User: The target is a Sel1 repeat family protein from the PVC group.

Target sequence: MGARESELTKLRKRAEAGDASTQYQLGCMYYEGQGVERDYAEALKWYRLAAAQGHNSGLCDVGYCYRNGHGVEQDYAKAIPYYQQAADQGCPTGAFWLAYAYEYGQGVKKDIKKAKHWYQIARSRGDDDAAAALQRLGDE

Starting binder sequence: SEEFTLEESEEALRQLFASGKISFEEFADLIVAVRLTHKNEANGEPPGEDPEPPSSDNHNYAAMSRKELSEVLRERQRQQ

Co-folded model of the target and the binder:
Amino acid sequence: MGARESELTKLRKRAEAGDASTQYQLGCMYYEGQGVERDYAEALKWYRLAAAQGHNSGLCDVGYCYRNGHGVEQDYAKAIPYYQQAADQGCPTGAFWLAYAYEYGQGVKKDIKKAKHWYQIARSRGDDDAAAALQRLGDE
Amino acid sequence: SEEFTLEESEEALRQLFASGKISFEEFADLIVAVRLTHKNEANGEPPGEDPEPPSSDNHNYAAMSRKELSEVLRERQRQQ
Repeated sequence: MGARESELTKLRKRAEAGDASTQYQLGCMYYEGQGVERDYAEALKWYRLAAAQGHNSGLCDVGYCYRNGHGVEQDYAKAIPYYQQAADQGCPTGAFWLAYAYEYGQGVKKDIKKAKHWYQIARSRGDDDAAAALQRLGDE
Repeated sequence: SEEFTLEESEEALRQLFASGKISFEEFADLIVAVRLTHKNEANGEPPGEDPEPPSSDNHNYAAMSRKELSEVLRERQRQQ
């Protein structure tokens, strides 16, 4: 009955208090329209707060927002440092998107050798899309 | 002119944001850029992990060197 608003209020208070995981969760709620009306700009605000604290999924989703123009003007180059920091911290998704960017020259100069390098790292961290990409590129 | 350490850059960014001299969007982009640039220089990372060279648009902070980023921070600190 009022549980959705009560849960949102509790989550918002915790996110405003600086909890990175809750900031990321609140961002996802706005991104998906889960329990709130979907709002990419609000989602990006919360993702940026989580990312500023080094939160891996927050970093990846800020990058994803820049890549796709969600809540912000589309910009491949601005996505790269977010993916790079997440990849450096061990995030398989960050490594995958960084590799993808090198494969297609999105925000970086196209470089298949670097693409394979980052796909191999993403695969070693469990990313199945990276494994498929390496097969397509002829990984031996 | 001396380059900021990572700690000095992060503190400068927090103060610039708190004083309203940069927006939160600028703060977020700059904090990621300074962390990446300091990591790359500390590790001596080989070429090819760098993004494309910056255009004339100043929102491409991650393509800047540590020296260039330090100068951006100093300039913003001096503006009233």

All structures and outcomes here are computed predictions, not laboratory measurements.

The binder's E25, in helix 2, lies against the target's R48 and forms a salt bridge with it. What does E25R do?

Model: Predicted binding is far weaker, and the variant cannot be placed on the target with confidence. The likely reason is that reversing the charge turns an attraction to R48 into repulsion. E25 stays.

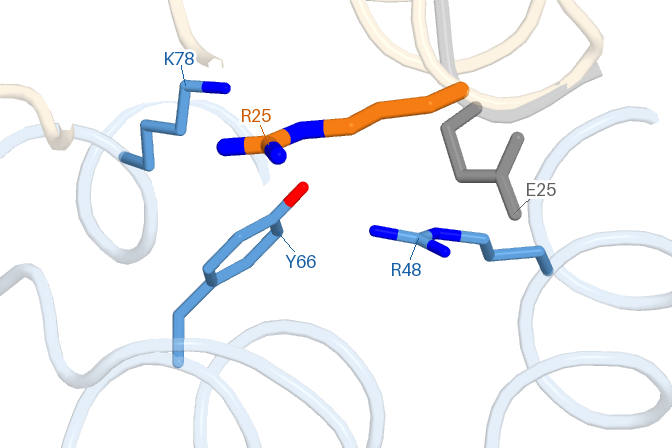
E25R laid onto the earlier design's pose near target R48, Y66 and K78, with the old side chain gray, the new one orange and target residues blue. Only one of the repeated predictions is pictured each time, with dashes for its possible hydrogen bonds; the discussion ignores those that don't recur across predictions.

User: Next door, the binder's F24 rests on target R48 and L49. What about F24E?

Model: The modelled interface improves greatly. E24 lies against target K45 and R48, forming a salt bridge with the latter. Elsewhere, binder F17 reaches target L49, F27 meets A52, and E25 pairs with K78. A polar side chain probably suits this positively charged edge better than a phenyl ring does. F24E is carried forward.

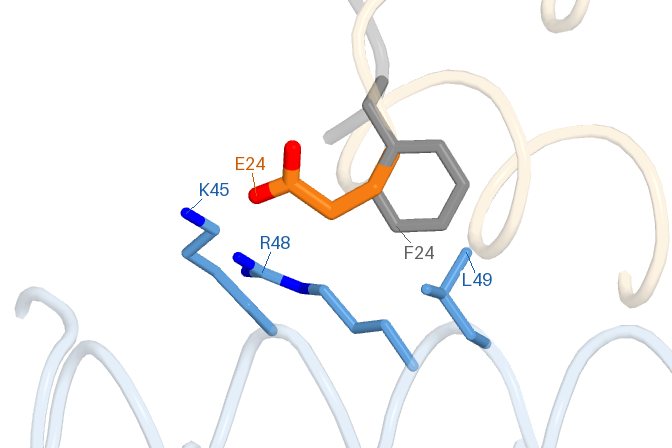
F24E beside target K45, R48 and L49.

User: Binder A12, in helix 1, has no steady target contact, while K39, in helix 2, forms a salt bridge with target D88. How does A12L+K39A fare?

Model: Predicted binding is about the same as for the best design so far. Neither new residue holds a contact, which suggests that the bridge to D88 contributes little, as is common for exposed charge pairs. Neither replacement is kept.

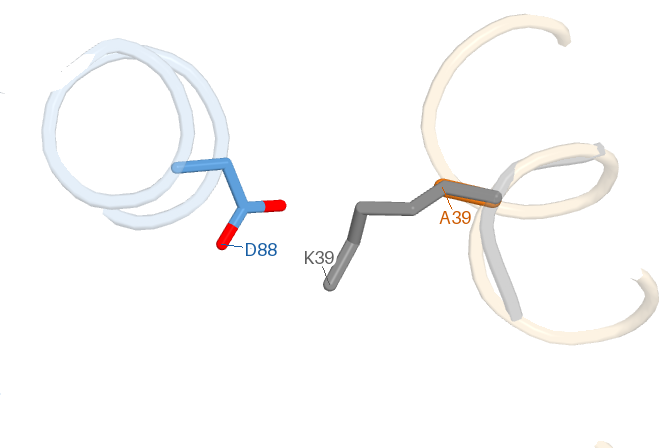
K39A near target D88.

User: In the binder's loop, P51 only grazes target G107, and P54 has no lasting contact. What happens with P51L+P54S?

Model: This pair is predicted to boost binding. L51 settles against target I80, and S54 hydrogen-bonds to target D75. Nearby, binder D50 meets Y102, and E52 touches V108 and bonds to the K109 backbone, although E25 loses its bridge to K78. Removing two rigid prolines may let the loop follow the target's surface, but their separate effects are unknown. Both replacements are kept.

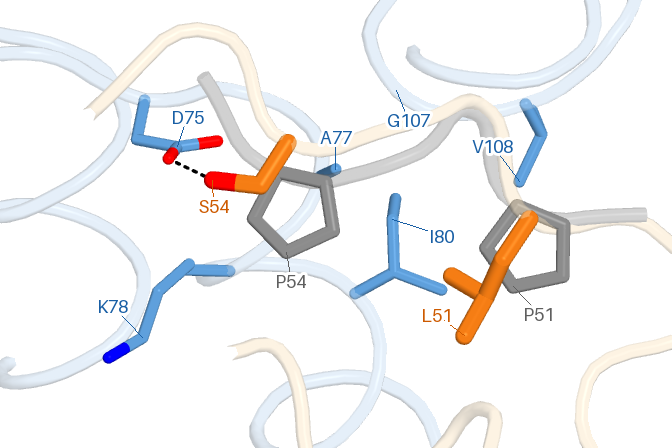
P51L+P54S with target D75, A77, K78, I80, G107 and V108.

User: The binder's F27, in helix 2, sits against target A52. Does F27Y make a difference?

Model: The modelled interface is essentially as good as before. Y27 still touches A52, so the added hydroxyl seems to offer nothing, and binder E52 loses its bond to the target's K109 backbone at no evident cost. F27 remains.

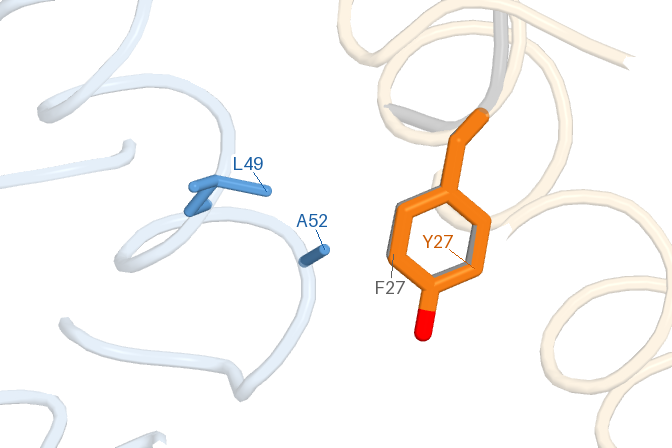
F27Y next to target L49 and A52.

User: Binder E24 now lies against target K45, R48 and L49, and loop residue H59 bonds through its backbone to target K78. What comes of E24H+H59Y?

Model: Predicted binding hardly changes. H24 touches only K45, Y59 brushes K78, and binder S56 loses its packing against target D75. Position 24 apparently need not be acidic, since a polar histidine is tolerated in this pairing. The variant is set aside.

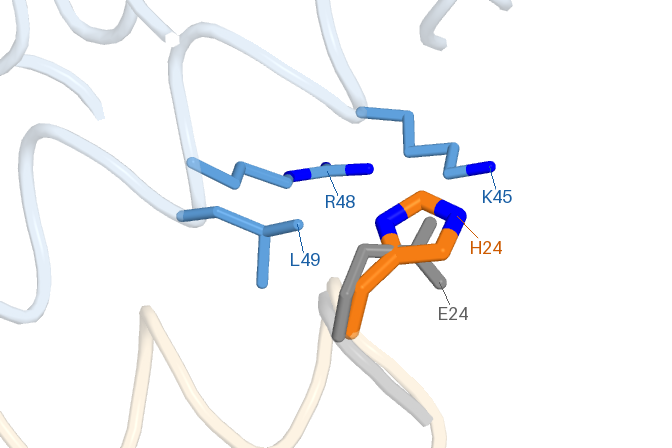
E24H alongside target K45, R48 and L49.

User: In helix 2, binder L36 contacts target P81 and Q84, while N58 in the loop skims target K78. How about L36V+N58G?

Model: Predicted binding is stronger. V36 keeps both contacts and adds target Q85, which binder R35 also reaches. G58 has no steady contact, but its neighbour D57 forms a salt bridge with K78 as binder D29 loses its own. D57 also approaches the like-charged target D75, and binder E52 leaves K109. The shorter valine may seat the helix more closely, or glycine may let the loop bend more freely. With both, this becomes the best design so far.

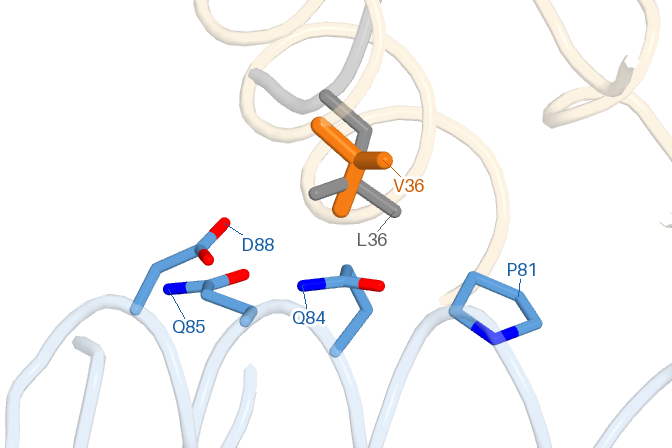
L36V facing target P81, Q84, Q85 and D88.

User: Binder V32, in helix 2, nestles against target P81, Y82 and Q85, and S54 hydrogen-bonds to target D75. What does V32I+S54K give?

Model: The modelled interface deteriorates. I32 reaches target L59, but binder positions 32, 35 and 36 all lose Q85, and A28 no longer rests against Y82. K54 forms a salt bridge with target E73 and bonds to the Q74 backbone, while merely touching D75. Isoleucine's extra bulk may shift the helix, or the serine's hydrogen bond may be missed. Both replacements are dropped.

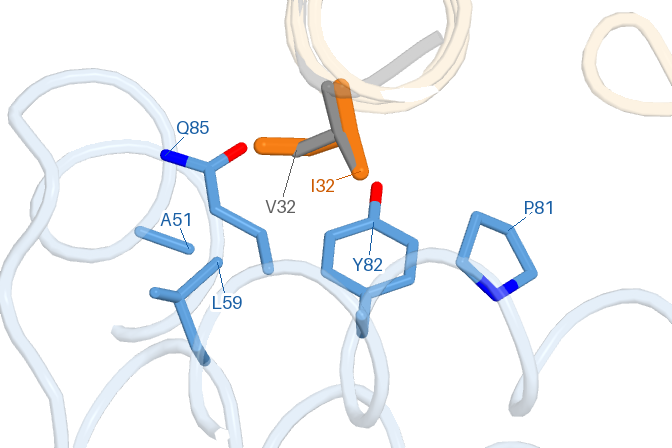
V32I among target A51, L59, P81, Y82 and Q85.

User: Also in helix 2, binder A28 lies against target R48 and Y82, with a backbone hydrogen bond to Y82, and I31 touches target A52. What about A28M+I31M?

Model: Together they are predicted to diminish binding. M28 adds target A51 and A52, but M31 has no steady contact and binder F17 leaves L49. New polar contacts from binder E25 and D29 apparently do not compensate. The longer residue at 28 may crowd the helix, or the loss of I31's packing may be responsible. A28 and I31 stay.

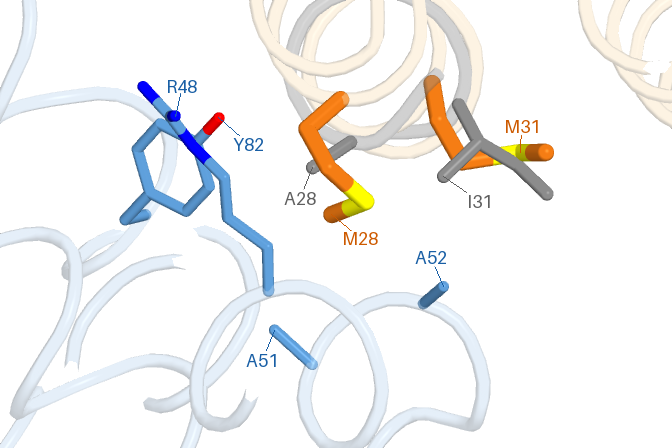
A28M+I31M with target R48, A51, A52 and Y82.

User: In the binder's loop, D50 touches target V108, hydrogen-bonds to Y102, pairs backbones with K109 and forms a salt bridge with K114. Binder S55 bonds through its backbone to D75. How does D50R+S55R do?

Model: Predicted binding is weaker. R50 retains the bonds to Y102 and K109 but puts a positive charge beside K114. R55 keeps its backbone bond and adds a hydrogen bond to target Q74, while binder S56 loses its packing against D75. Repulsion from K114 is a plausible cause, though it is not isolated. Neither replacement is adopted.

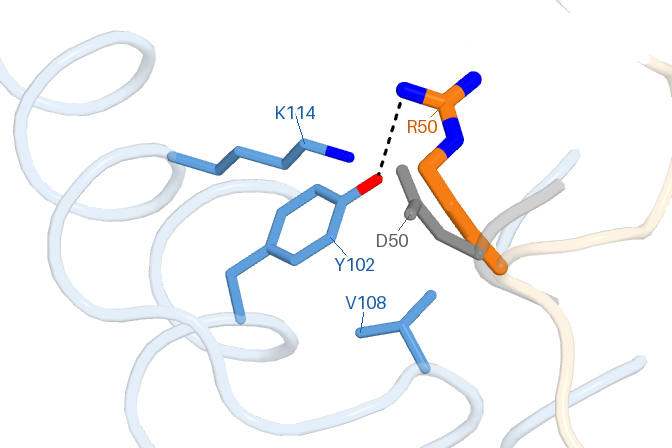
D50R near target Y102, V108 and K114.

User: Binder F27 contacts target A52, and L51 in the loop rests on target A77 and I80. What is the effect of F27Y+L51G?

Model: Here the modelled interface deteriorates. Y27 stays on A52, but G51 only grazes target G107, and binder D50, E52 and S55 each lose a contact. Since F27Y alone makes little difference, L51G is the likely cause: leucine's hydrophobic side chain seems to anchor the surrounding loop. The best design so far stands.

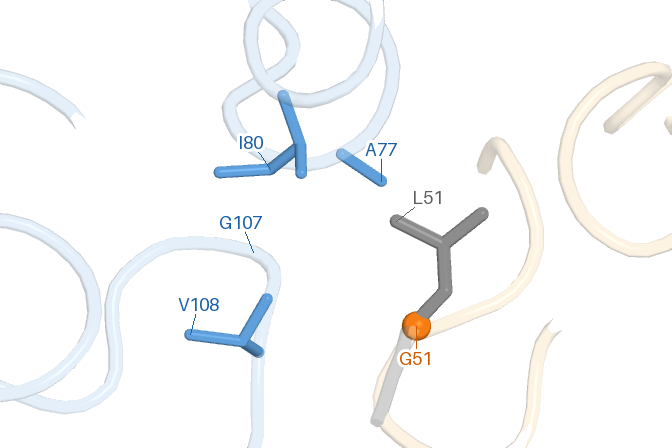
L51G beside target A77, I80, G107 and V108.

User: The binder's N40, in helix 2, makes no steady contact with the target. And N40R?

Model: It leaves predicted binding much the same. R40 finds no partner either, which probably explains the result. Binder D50 loses some packing against target V108 and K114, with no clear link to position 40. N40 is retained.

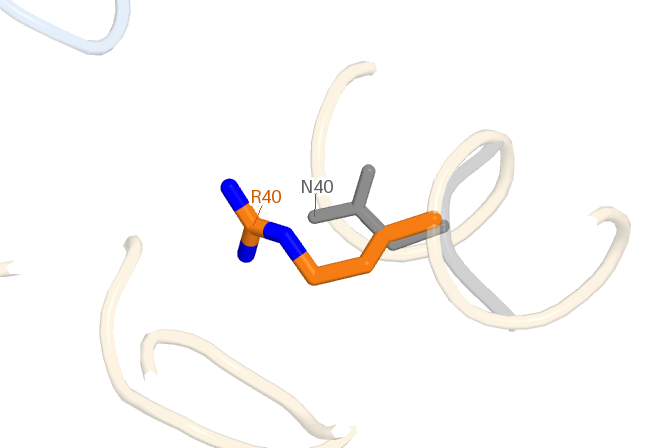
N40R, with no target residue close enough to be drawn.

User: Binder A28 sits against target R48 and Y82, and S54 bonds to target D75. What follows from A28V+S54M?

Model: The modelled interface deteriorates sharply. V28 touches the same residues but loses the backbone bond to Y82, and M54 lies against target K78 instead of bonding to D75. Binder E24 leaves R48 and D29 loses its bond to Y66, although E25 picks up Y66 and D29 regains K78. A branched side chain at 28 may disturb the helix's seating, and the lost serine bond may add to the cost. The variant is discarded.

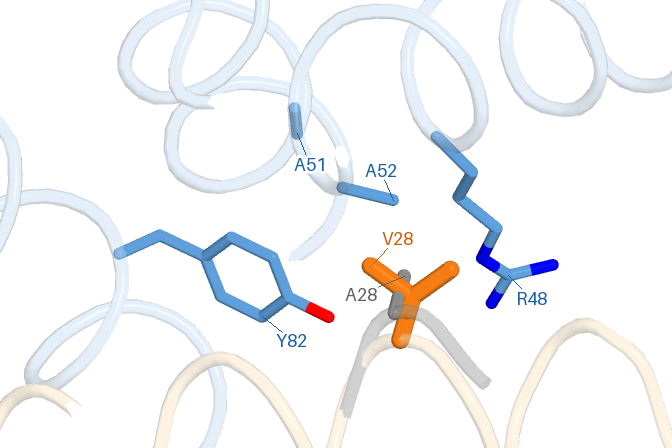
A28V facing target R48, A51, A52 and Y82.

User: With binder A28 on target R48 and Y82, and D50 engaging target Y102, V108, K109 and K114, how does A28E+D50E fare?

Model: It is predicted to diminish binding greatly. No reliable pose emerges, so there are no new contacts to explain why. Glutamate may be too large for position 28 despite the nearby R48, and a longer acid at 50 may fit its partners poorly. Neither is kept.

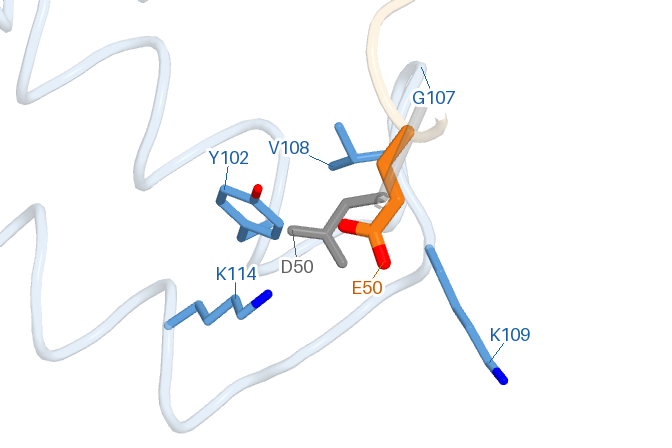
D50E laid onto the earlier design's pose, with target Y102, G107, V108, K109 and K114.

User: What about A28K+I31Y, which changes the binder's alanine on target R48 and Y82 and its isoleucine on target A52?

Model: Predicted binding is much weaker, again without a dependable placement. Lysine would bring bulk and positive charge next to R48, and tyrosine may crowd the surface around A52; either could be responsible. The best design so far is unchanged.

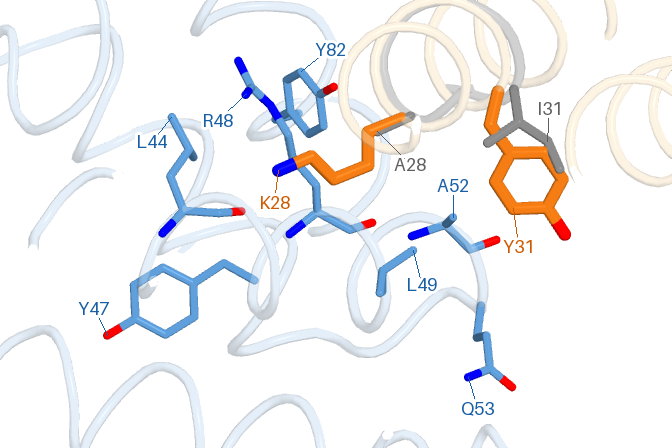
A28K+I31Y laid onto the earlier design's pose, near target residues including R48, L49, A52 and Y82.

User: Binder K39 forms a salt bridge with target D88, and S54 a hydrogen bond with target D75. What does K39A+S54P do?

Model: This variant is predicted to diminish binding. A39 scarcely reaches D88, P54 only brushes target D75, A77 and K78, and binder D57 loses its bridge to K78. Because K39A is tolerated alongside A12L, S54P is the likelier cause, perhaps because proline lacks the hydroxyl and restricts the backbone. K39 and S54 stay.

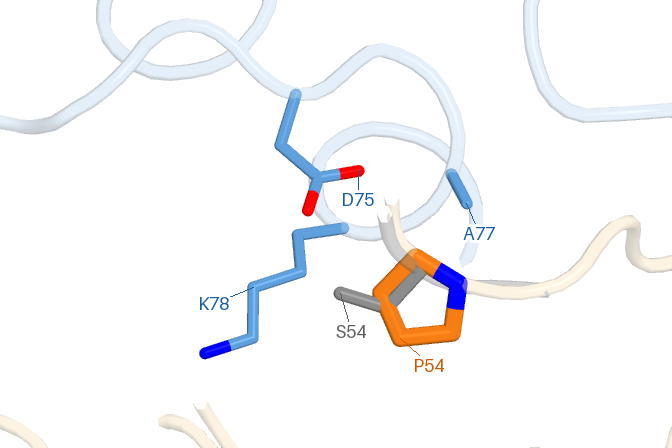
S54P next to target D75, A77 and K78.

User: In the loop, binder E52 lies against target G107 and V108 and pairs backbones with G107, while the backbone of S55 bonds to target D75. How about E52P+S55P?

Model: Predicted binding comes out weaker. P52 touches target A77 and G107, P55 just skims D75, and both backbone bonds disappear. Binder D50 and S56 also lose some packing. Proline has no amide hydrogen to donate, which probably makes it a poor fit for this stretch. Neither replacement is carried forward.

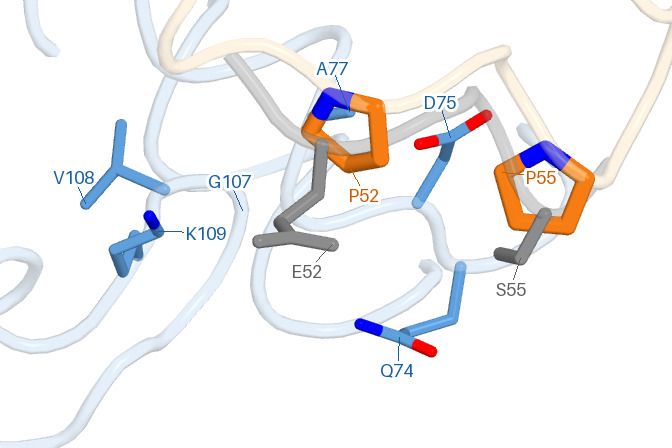
E52P+S55P with target Q74, D75, A77, G107, V108 and K109.

User: Which design is best overall, and what does this target want from a binder?

Model: The best carries F24E+L36V+P51L+P54S+N58G. Its interface is modelled with confidence, and its predicted binding is far stronger than the starting design's.

Its sequence: SEEFTLEESEEALRQLFASGKISEEEFADLIVAVRVTHKNEANGEPPGEDLEPSSSDGHNYAAMSRKELSEVLRERQRQQ

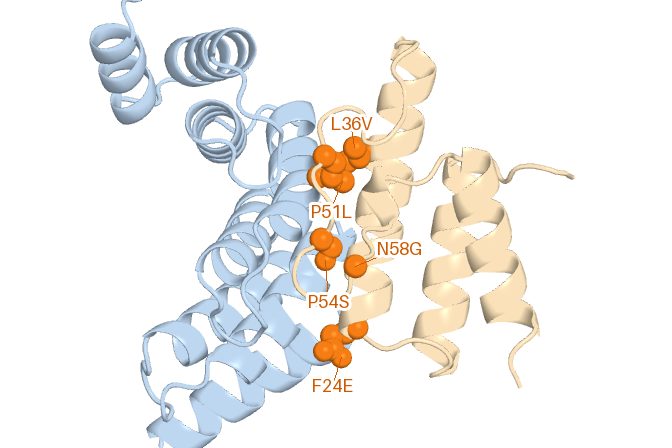
The whole final complex, with the target pale blue, the binder pale orange and side chains that differ from the start as orange spheres.

The predictions favor a binder that engages with both helix 2 and the following loop. Near target K45 and R48, they favor a polar residue at binder position 24 and an acid at 25, the clearest lessons from single replacements. Along target A52, P81, Y82 and Q85, they favor a small alanine at 28, isoleucine at 31 and compact valines at 32 and 36, though this evidence comes from paired replacements. Binder D29, never varied, hydrogen-bonds to target Y66 and Y82.

In the loop, they favor aspartate at 50 for target Y102 and K114, a hydrophobic leucine at 51 for A77 and I80, serine at 54 for D75, and backbones free to hydrogen-bond at 52 and 55. Binder positions 12, 27, 39, 40 and 59 appear tolerant of the replacements tried. The predictions argue against positive charge at 25 or 50, larger residues at 28, glycine at 51, and proline where the loop hydrogen-bonds to the target.